Antibody mutations against ribosomal protein uL23

The target was large ribosomal subunit protein uL23 from a Deltaproteobacteria bacterium: MSEKFTDIIEAPVITEKGTVMRQEGNWYLFRVSKHANKIELRRAIENLFGVHVLEVRTMRVKGKKKHYGNHEYRTSGWKKAMVKLREGETIEVFEGV

The starting Fv, with its heavy (H:) and light (L:) chains each numbered sequentially, was: VH: QVQLVQSGAEVKKPGSSVKVSCKASGGTFKRYIASWVRQAPGQGLEWMGWIIPAIRWKNYAQKFQGRVIITADESSNTAYMELNSLKSEDTAVYYCAKRPINVRRPGEEQPPSALDIWGQGTMVTVSS VL: DIVLTQTPLSLPVSLGDQASISCRSSQSLLDSYGDSSLHWYLQKPGQSPKLLIYKASNRFSGVPDRFSGSGSGTDFTLKISRVEAEDLGVYFCSQDSGLLSQTFGAGTKLELK

Co-folded model of the target and the binder:
């Protein structure tokens, strides 16, 4: 039974800090499902791109504080994954900056 | 090896919508970008947008933002392009094409990093 | 957006001639590995475009060795050493740097004098 990986990996994260992480440590940043654990993330990246993942780290990115009248609220946050690939492996979708 | 087969020609009235399909046979869209490019009669190629079906990540050309919807159905191995609010200037041949997502691996030859396979094109004519 | 400018827009030739087509990018197309994301396509009358050259200088499978690409960064050239009848058509350069967008040059029509 094939696994669905499209619900796990949502988008690449391309930022100036992320570019440095790729160049210095071969770390690739993704926006991922809030419900995905590190095991699922490793499997998804390895299956989708055919690379070897050495390490997965995750963090929650908090939403922005906003006001509507007298009420303070926070927009939805998202989950970021940092995925370290085997030396010499890269994913092209991050390269053109 | 992989072939892209598009849906048939369509004649549409201004203000309507069209949805063109592009089915991969002899392979899958996995690890590929599905790109949509159109060509008005006697004109050059105009990129409309693309999708990475494996992760549903997509980008649209600014000209078509708000009018184009690009989707993919992994189970049927088919990509779709829908263009809304059609005008006569949308009369064109609409192509789908695929581009591999390259990964660099030690000792491995890289596949072409360009639109290596194109569909046959779908003529869409918009007239009253 | 990245703009690609092709010159000439029309290139009349005799069979056996050498032909040279230029493509200039408004921004550098170099990636972090020193490759340029610039590709060449040929569209023959009534056909879909076909890939000839990818990443500036790599011939696609089945493309005759009379086709060669060169250049880096912003200035690129496609050369045909001896034009044959099957080479007639419209040549497009294209870029997909960073996979953020794709753009095409306006095309160069290679035609008989």
């Amino acid at each position: 039974m094939s696994e669905k990986f499209t619900d796990i990996i949502e988008a690449p994260v391309i930022t100036e800090k992320g570019t440095v992480m790729r160049q210095e440590g071969n770390w690739y940043l993704f926006r991922v499902s809030k419900h995905a654990n590190k095991i699922e993330l490793r499997r998804a990246i390895e299956n989708l791109f055919g690379v070897h993942v050495l390490e997965v780290r995750t963090m929650r990115v908090k939403g922005k504080k906003k006001h509507y009248g007298n009420h303070e609220y926070r927009t939805s946050g998202w989950k970021k994954a940092m995925v370290k690939l085997r030396e010499g492996e890269t994913i092209e979708v991050f390269e053109g900056v | 090896q992989v072939q892209l087969v598009q849906s048939g020609a369509e004649v549409k009235k201004p203000g309507s919508s069209v949805k063109v399909s592009c089915k991969a046979s002899g392979g899958t869209f996995k690890r590929y970008i599905a790109s949509w490019v159109r060509q008005a009669p006697g004109q050059g190629l105009e990129w409309m947008g693309w999708i990475i079906p494996a992760i549903r990540w997509k980008n649209y050309a600014q000209k078509f933002q708000g009018r184009v919807i690009i989707t993919a159905d992994e189970s049927s191995n088919t990509a779709y392009m829908e263009l809304n609010s059609l005008k006569s200037e949308d009369t064109a041949v609409y192509y789908c094409a695929k581009r591999p997502i390259n990964v660099r691996r030690p000792g491995e030859e890289q596949p072409p990093s360009a639109l290596d396979i194109w569909g046959q094109g779908t003529m869409v004519t918009v007239s009253s | 957006d990245i703009v690609l400018t092709q010159t000439p827009l029309s290139l009349p030739v005799s069979l056996g001639d050498q032909a040279s087509i230029s493509c200039r990018s408004s921004q550098s197309l170099l990636d972090s590995y020193g490759d340029s994301s610039l590709h060449w396509y040929l569209q023959k009358p009534g056909q879909s475009p076909k890939l000839l050259i990818y990443k500036a200088s790599n011939r696609f499978s089945g493309v005759p060795d009379r086709f060669s690409g060169s250049g880096s960064g912003t200035d690129f050239t496609l050369k045909i050493s001896r034009v044959e009848a099957e080479d007639l058509g419209v040549y497009f350069c294209s870029q997909d740097s960073g996979l953020l967008s794709q753009t095409f040059g306006a095309g160069t029509k290679l035609e008989l004098k």

All structures were predicted, and every effect came from comparing modelled interfaces rather than from measurement.

Round 1 tested H:p.Asn102Leu in CDR-H3, where the asparagine lay against target Glu92 and hydrogen-bonded to it through the backbone. Predicted affinity was essentially unchanged, and the starting design remained the running best. Leucine kept these contacts, probably because main-chain bonds depend little on the side chain.

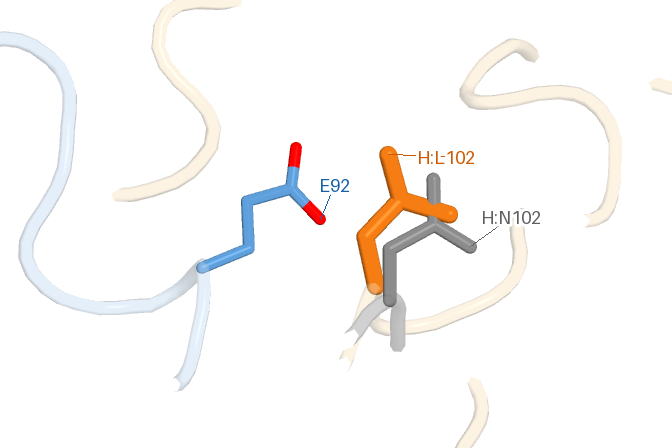
H:p.Asn102Leu beside target Glu92, with the old side chain gray, the new one orange and the target blue. The close-ups each come from a single predicted structure, whose polar contacts are dashed; the text follows the consensus of the predictions, so the two can differ.

Round 2 combined H:p.Arg99His, H:p.Ile101Lys and L:p.Ser32Phe. H:Arg99 had formed a salt bridge with target Glu92, H:Ile101 had rested on target Phe49, and L:Ser32 had grazed target Glu95. The modelled interface deteriorated sharply, and the set was dropped. The antibody could no longer be placed reliably. A charge beside a hydrophobic patch may have been costly, but no mutation was tested alone.

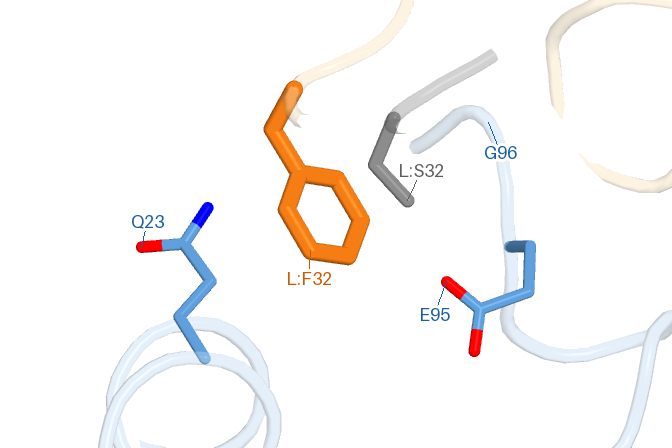
L:p.Ser32Phe with target Gln23, Glu95 and Gly96.

Round 3 introduced H:p.Arg31Ser, H:p.Arg105Ser and L:p.Gly98Asp. H:Arg31 had hydrogen-bonded to the backbone of target Asn47 and Leu48 and leaned on Leu48 and Phe49. H:Arg105 had bonded to the target's Gly50 backbone and paired with its Glu89, while L:Gly98 had skimmed target Val93, Glu95 and Gly96. A large predicted loss ruled the combination out. No dependable binding mode emerged, plausibly because serine lacks arginine's reach and charge, although the new aspartate could also have repelled Glu95.

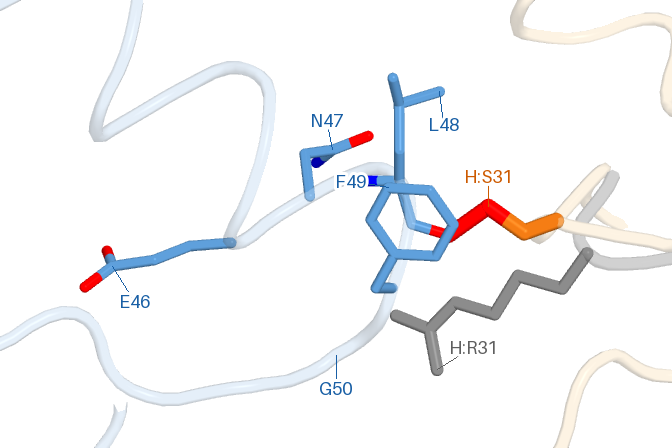
H:p.Arg31Ser with target residues Glu46 through Gly50.

Round 4 tried H:p.Pro111Gly, at a CDR-H3 position with no lasting hold on the target. It outperformed the start in silico and became the running best. Glycine made no consistent contact either, but L:Leu99 gained packing against target Pro12 and Phe94 and a backbone hydrogen bond with Val93. A more flexible loop may have let the light chain settle closer.

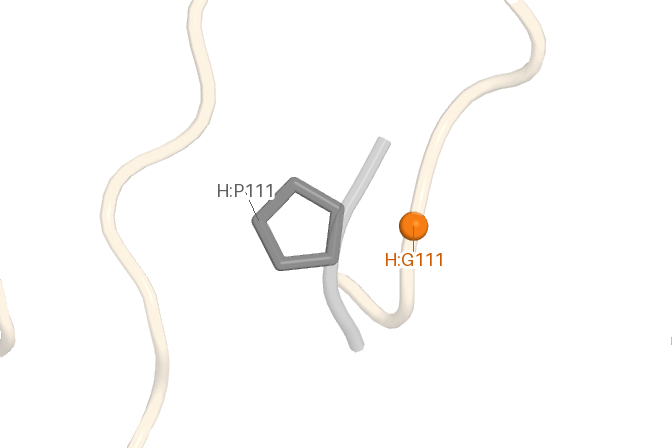
H:p.Pro111Gly, with no target residue near enough to draw.

In round 5, L:p.Tyr33Leu replaced a CDR-L1 ring that lay against target Glu95. The variant performed about the same in silico and was not kept. Leucine lost the contact, and H:Arg31 lost its bond to target Leu48, but a new salt bridge between H:Arg104 and target Glu92 may have compensated.

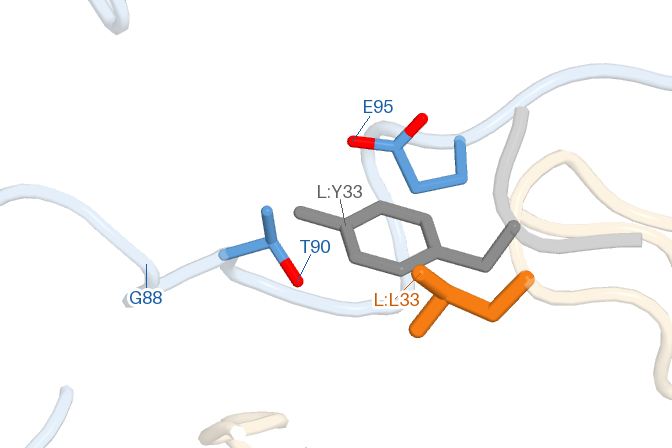
L:p.Tyr33Leu with target Gly88, Thr90 and Glu95.

Round 6 made L:p.Leu99Val in CDR-L3. The leucine had touched target Pro12, Ile14, Val93 and Phe94 and shared a backbone hydrogen bond with Val93. Predicted affinity held level, so leucine stayed. Valine retained only the packing against Val93 and Phe94, suggesting that a smaller hydrophobic side chain sufficed.

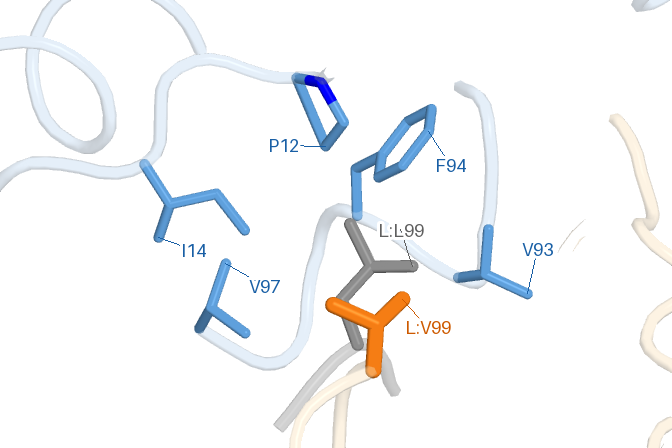
L:p.Leu99Val with target Pro12, Ile14, Val93, Phe94 and Val97.

Round 7 changed the neighbor, which rested against target Val97, with L:p.Leu100Lys. This was computed to be unfavorable and was discarded. Lysine found no stable partner, and L:Leu99 lost the contacts gained in round 4. A charged side chain probably suited this nonpolar surface poorly and unsettled the loop.

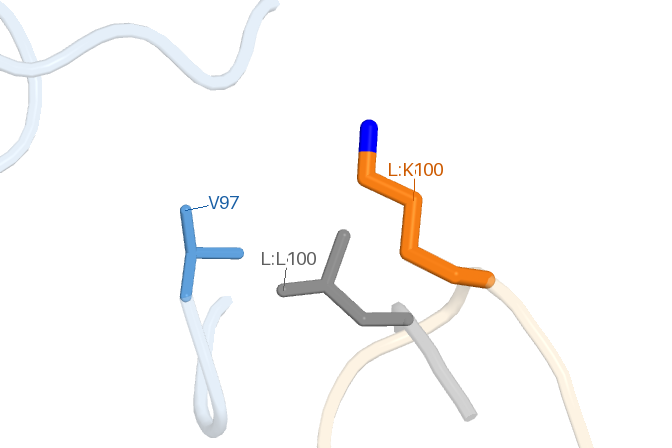
L:p.Leu100Lys beside target Val97.

Round 8 grouped H:p.Lys30Ser, L:p.Ser32Arg and L:p.Gln102Glu. Of the original residues, only L:Ser32 consistently engaged the target, hydrogen-bonding to Glu95. There was no clear predicted gain or loss, and the running best stood. L:Arg32 formed a salt bridge with Glu95, while the other new residues stayed disengaged. H:Arg99 lost its bridge to target Glu92, so the changes may have cancelled out.

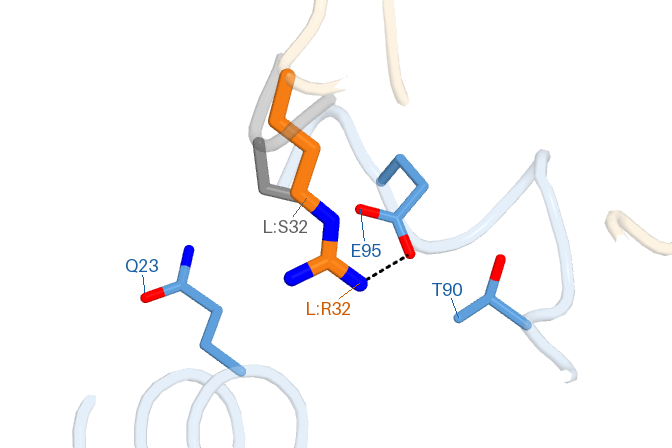
L:p.Ser32Arg with target Gln23, Thr90 and Glu95.

In round 9, H:p.Arg31Gly removed the CDR-H1 side chain that spanned target Asn47, Leu48 and Phe49. Predicted affinity decreased, and arginine was retained. Glycine preserved none of those contacts, and L:Leu99 also lost its backbone bond to target Val93. Arginine likely suited this helix end because its tip could donate hydrogen bonds while its stem covered hydrophobic residues.

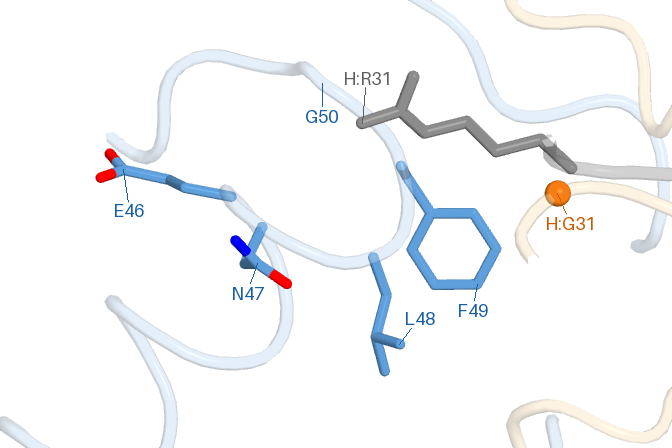
H:p.Arg31Gly with target residues Glu46 through Gly50.

Round 10 brought together H:p.Glu109Lys, L:p.Ser32Arg and L:p.Tyr33Phe. H:Glu109 had no regular partner, whereas L:Ser32 hydrogen-bonded to target Glu95 and L:Tyr33 lay against it. The modelled interface improved, and all three mutations entered the running best. L:Arg32 paired with Glu95 and touched target Gln23, despite the like charge of target Arg22 nearby. L:Phe33 covered target Thr90 and Glu95, and H:Lys109 remained unengaged. Added positive charge may have suited this acidic stretch, but no single mutation could be credited, particularly as L:Arg32 had also appeared in the neutral round 8.

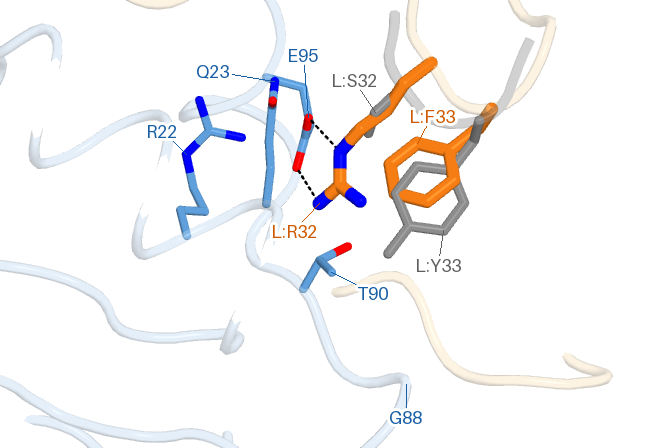
L:p.Ser32Arg and L:p.Tyr33Phe with target Arg22, Gln23, Thr90 and Glu95.

Round 11 tested H:p.Ile52Leu, at a CDR-H2 position without a persistent target contact. It made little computed difference and was set aside. Leucine only brushed target Phe49, probably too lightly to matter.

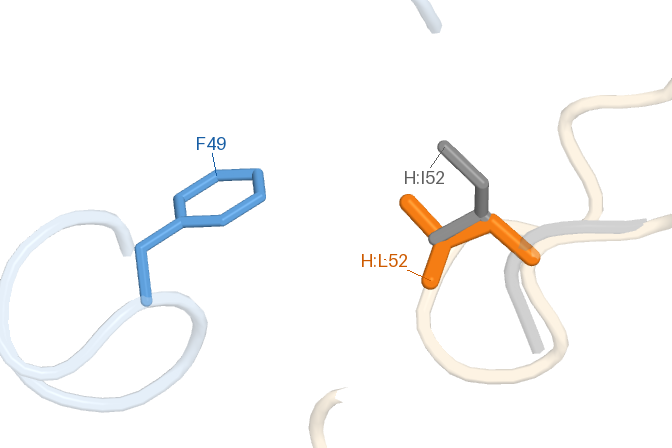
H:p.Ile52Leu near target Phe49.

Round 12 applied H:p.Lys58Ala to another CDR-H2 residue that did not consistently reach the target. Predicted affinity increased, making this the running best. Alanine was likewise unengaged, though L:Leu100 now met target Ile14. That distant change did not readily explain the gain.

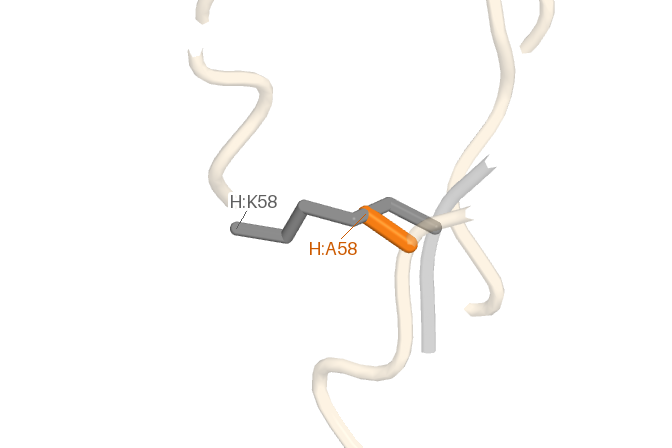
H:p.Lys58Ala, with no target residue within drawing range.

In round 13, L:p.Ser37Asn altered a CDR-L1 residue with no regular target partner. The mutation was neutral in silico and was not carried forward. Asparagine added no contact, consistent with a position outside the interface.

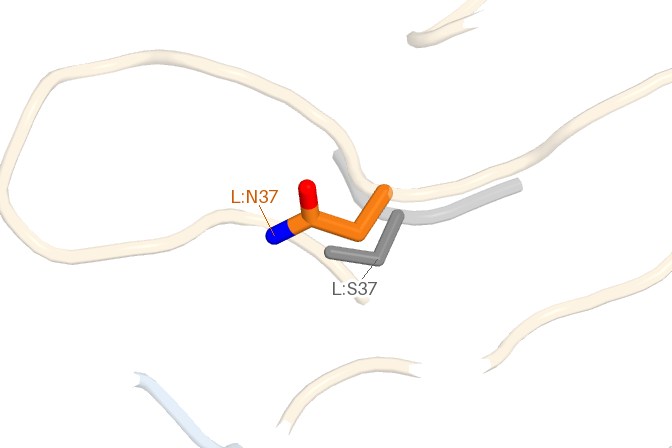
L:p.Ser37Asn, with no target residue close enough to show.

Round 14 combined H:p.Lys30Ser, H:p.Ile33Leu and L:p.Ser101Ile. H:Lys30 had grazed target Asn47, H:Ile33 had rested on target Val93, and L:Ser101 had been unengaged. The set underperformed in silico and was dropped. None of the new residues held the target, while H:Trp57 lost target Ala11 and H:Arg104 lost its bridge to target Glu92. These small losses may have added up.

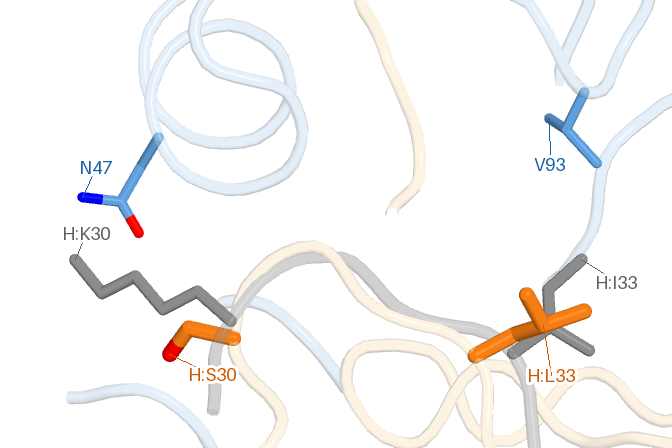
H:p.Ile33Leu and H:p.Lys30Ser with target Val93 and Asn47.

Round 15 tested H:p.Ile33Leu alone, again replacing the CDR-H1 isoleucine against target Val93. Predicted affinity scarcely moved, and isoleucine stayed. Leucine kept only a faint contact with Val93, so this mutation by itself seemed insufficient to explain round 14.

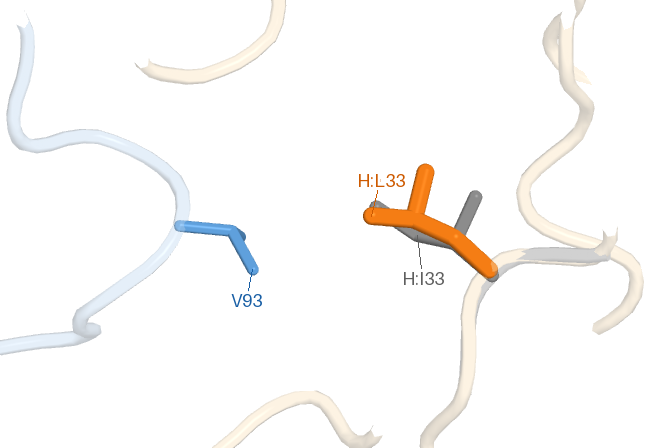
H:p.Ile33Leu beside target Val93.

Round 16 joined H:p.Lys30Ser, H:p.Ile52Leu and H:p.Gln110Pro. H:Lys30 and H:Gln110 had lightly touched target Asn47 and Glu92, respectively, and H:Ile52 had no firm contact. The result was a predicted loss, leaving the running best unchanged. H:Leu52 reached target Phe49, H:Pro110 skimmed Glu92 and H:Ser30 was disengaged. Elsewhere, H:Arg31 let go of target Leu48 and H:Asn102 lost a hydrogen bond to Glu92. Proline may have constrained CDR-H3, but its effect was not isolated.

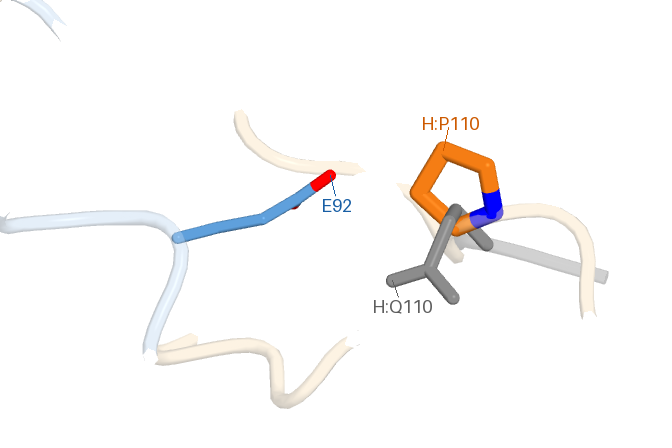
H:p.Gln110Pro near target Glu92.

The best design overall came from round 12 and far outperformed the start in silico, with a confidently modelled interface. It carried H:p.Lys58Ala, H:p.Glu109Lys, H:p.Pro111Gly, L:p.Ser32Arg and L:p.Tyr33Phe: VH: QVQLVQSGAEVKKPGSSVKVSCKASGGTFKRYIASWVRQAPGQGLEWMGWIIPAIRWANYAQKFQGRVIITADESSNTAYMELNSLKSEDTAVYYCAKRPINVRRPGEKQGPSALDIWGQGTMVTVSS VL: DIVLTQTPLSLPVSLGDQASISCRSSQSLLDRFGDSSLHWYLQKPGQSPKLLIYKASNRFSGVPDRFSGSGSGTDFTLKISRVEAEDLGVYFCSQDSGLLSQTFGAGTKLELK

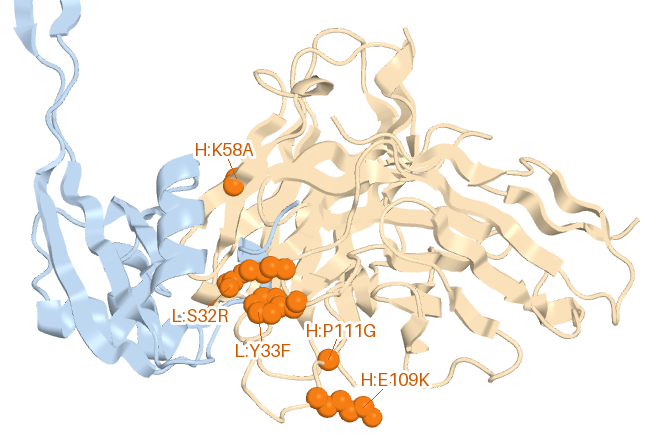
The final complex, with the target pale blue, the antibody pale orange and the mutated side chains as orange spheres.

Overall, the predictions favored a binder that met the target's acidic residues with positive charge: H:Arg105 at Glu89, H:Arg104 and L:Lys55 at Glu92, L:Arg32 at Glu95 and H:Arg56 at Asp7. Main-chain bonds from H:Arg104 and H:Asn102 to target Thr90 and Glu92 anchored CDR-H3, and position H:102 tolerated leucine. The helix end at target Asn47 to Phe49 was well served by the long hydrogen-bond donor H:Arg31.

The target's nonpolar surface was matched by hydrophobic side chains, with H:Ile55 at Ile9, H:Trp57 at Ala11 and Pro12, H:Ile33 and H:Ile101 at Val93, and L:Leu99 and L:Leu100 across Pro12, Ile14, Val93 and Phe94. Conservative hydrophobic swaps made singly changed little, whereas glycine at H:111 and alanine at H:58 gave predicted gains without steady contacts of their own. The predictions argued against stripping the side chain from H:Arg31 or putting lysine at L:100 and, less certainly, against removing H:Arg105 or adding charge at H:101.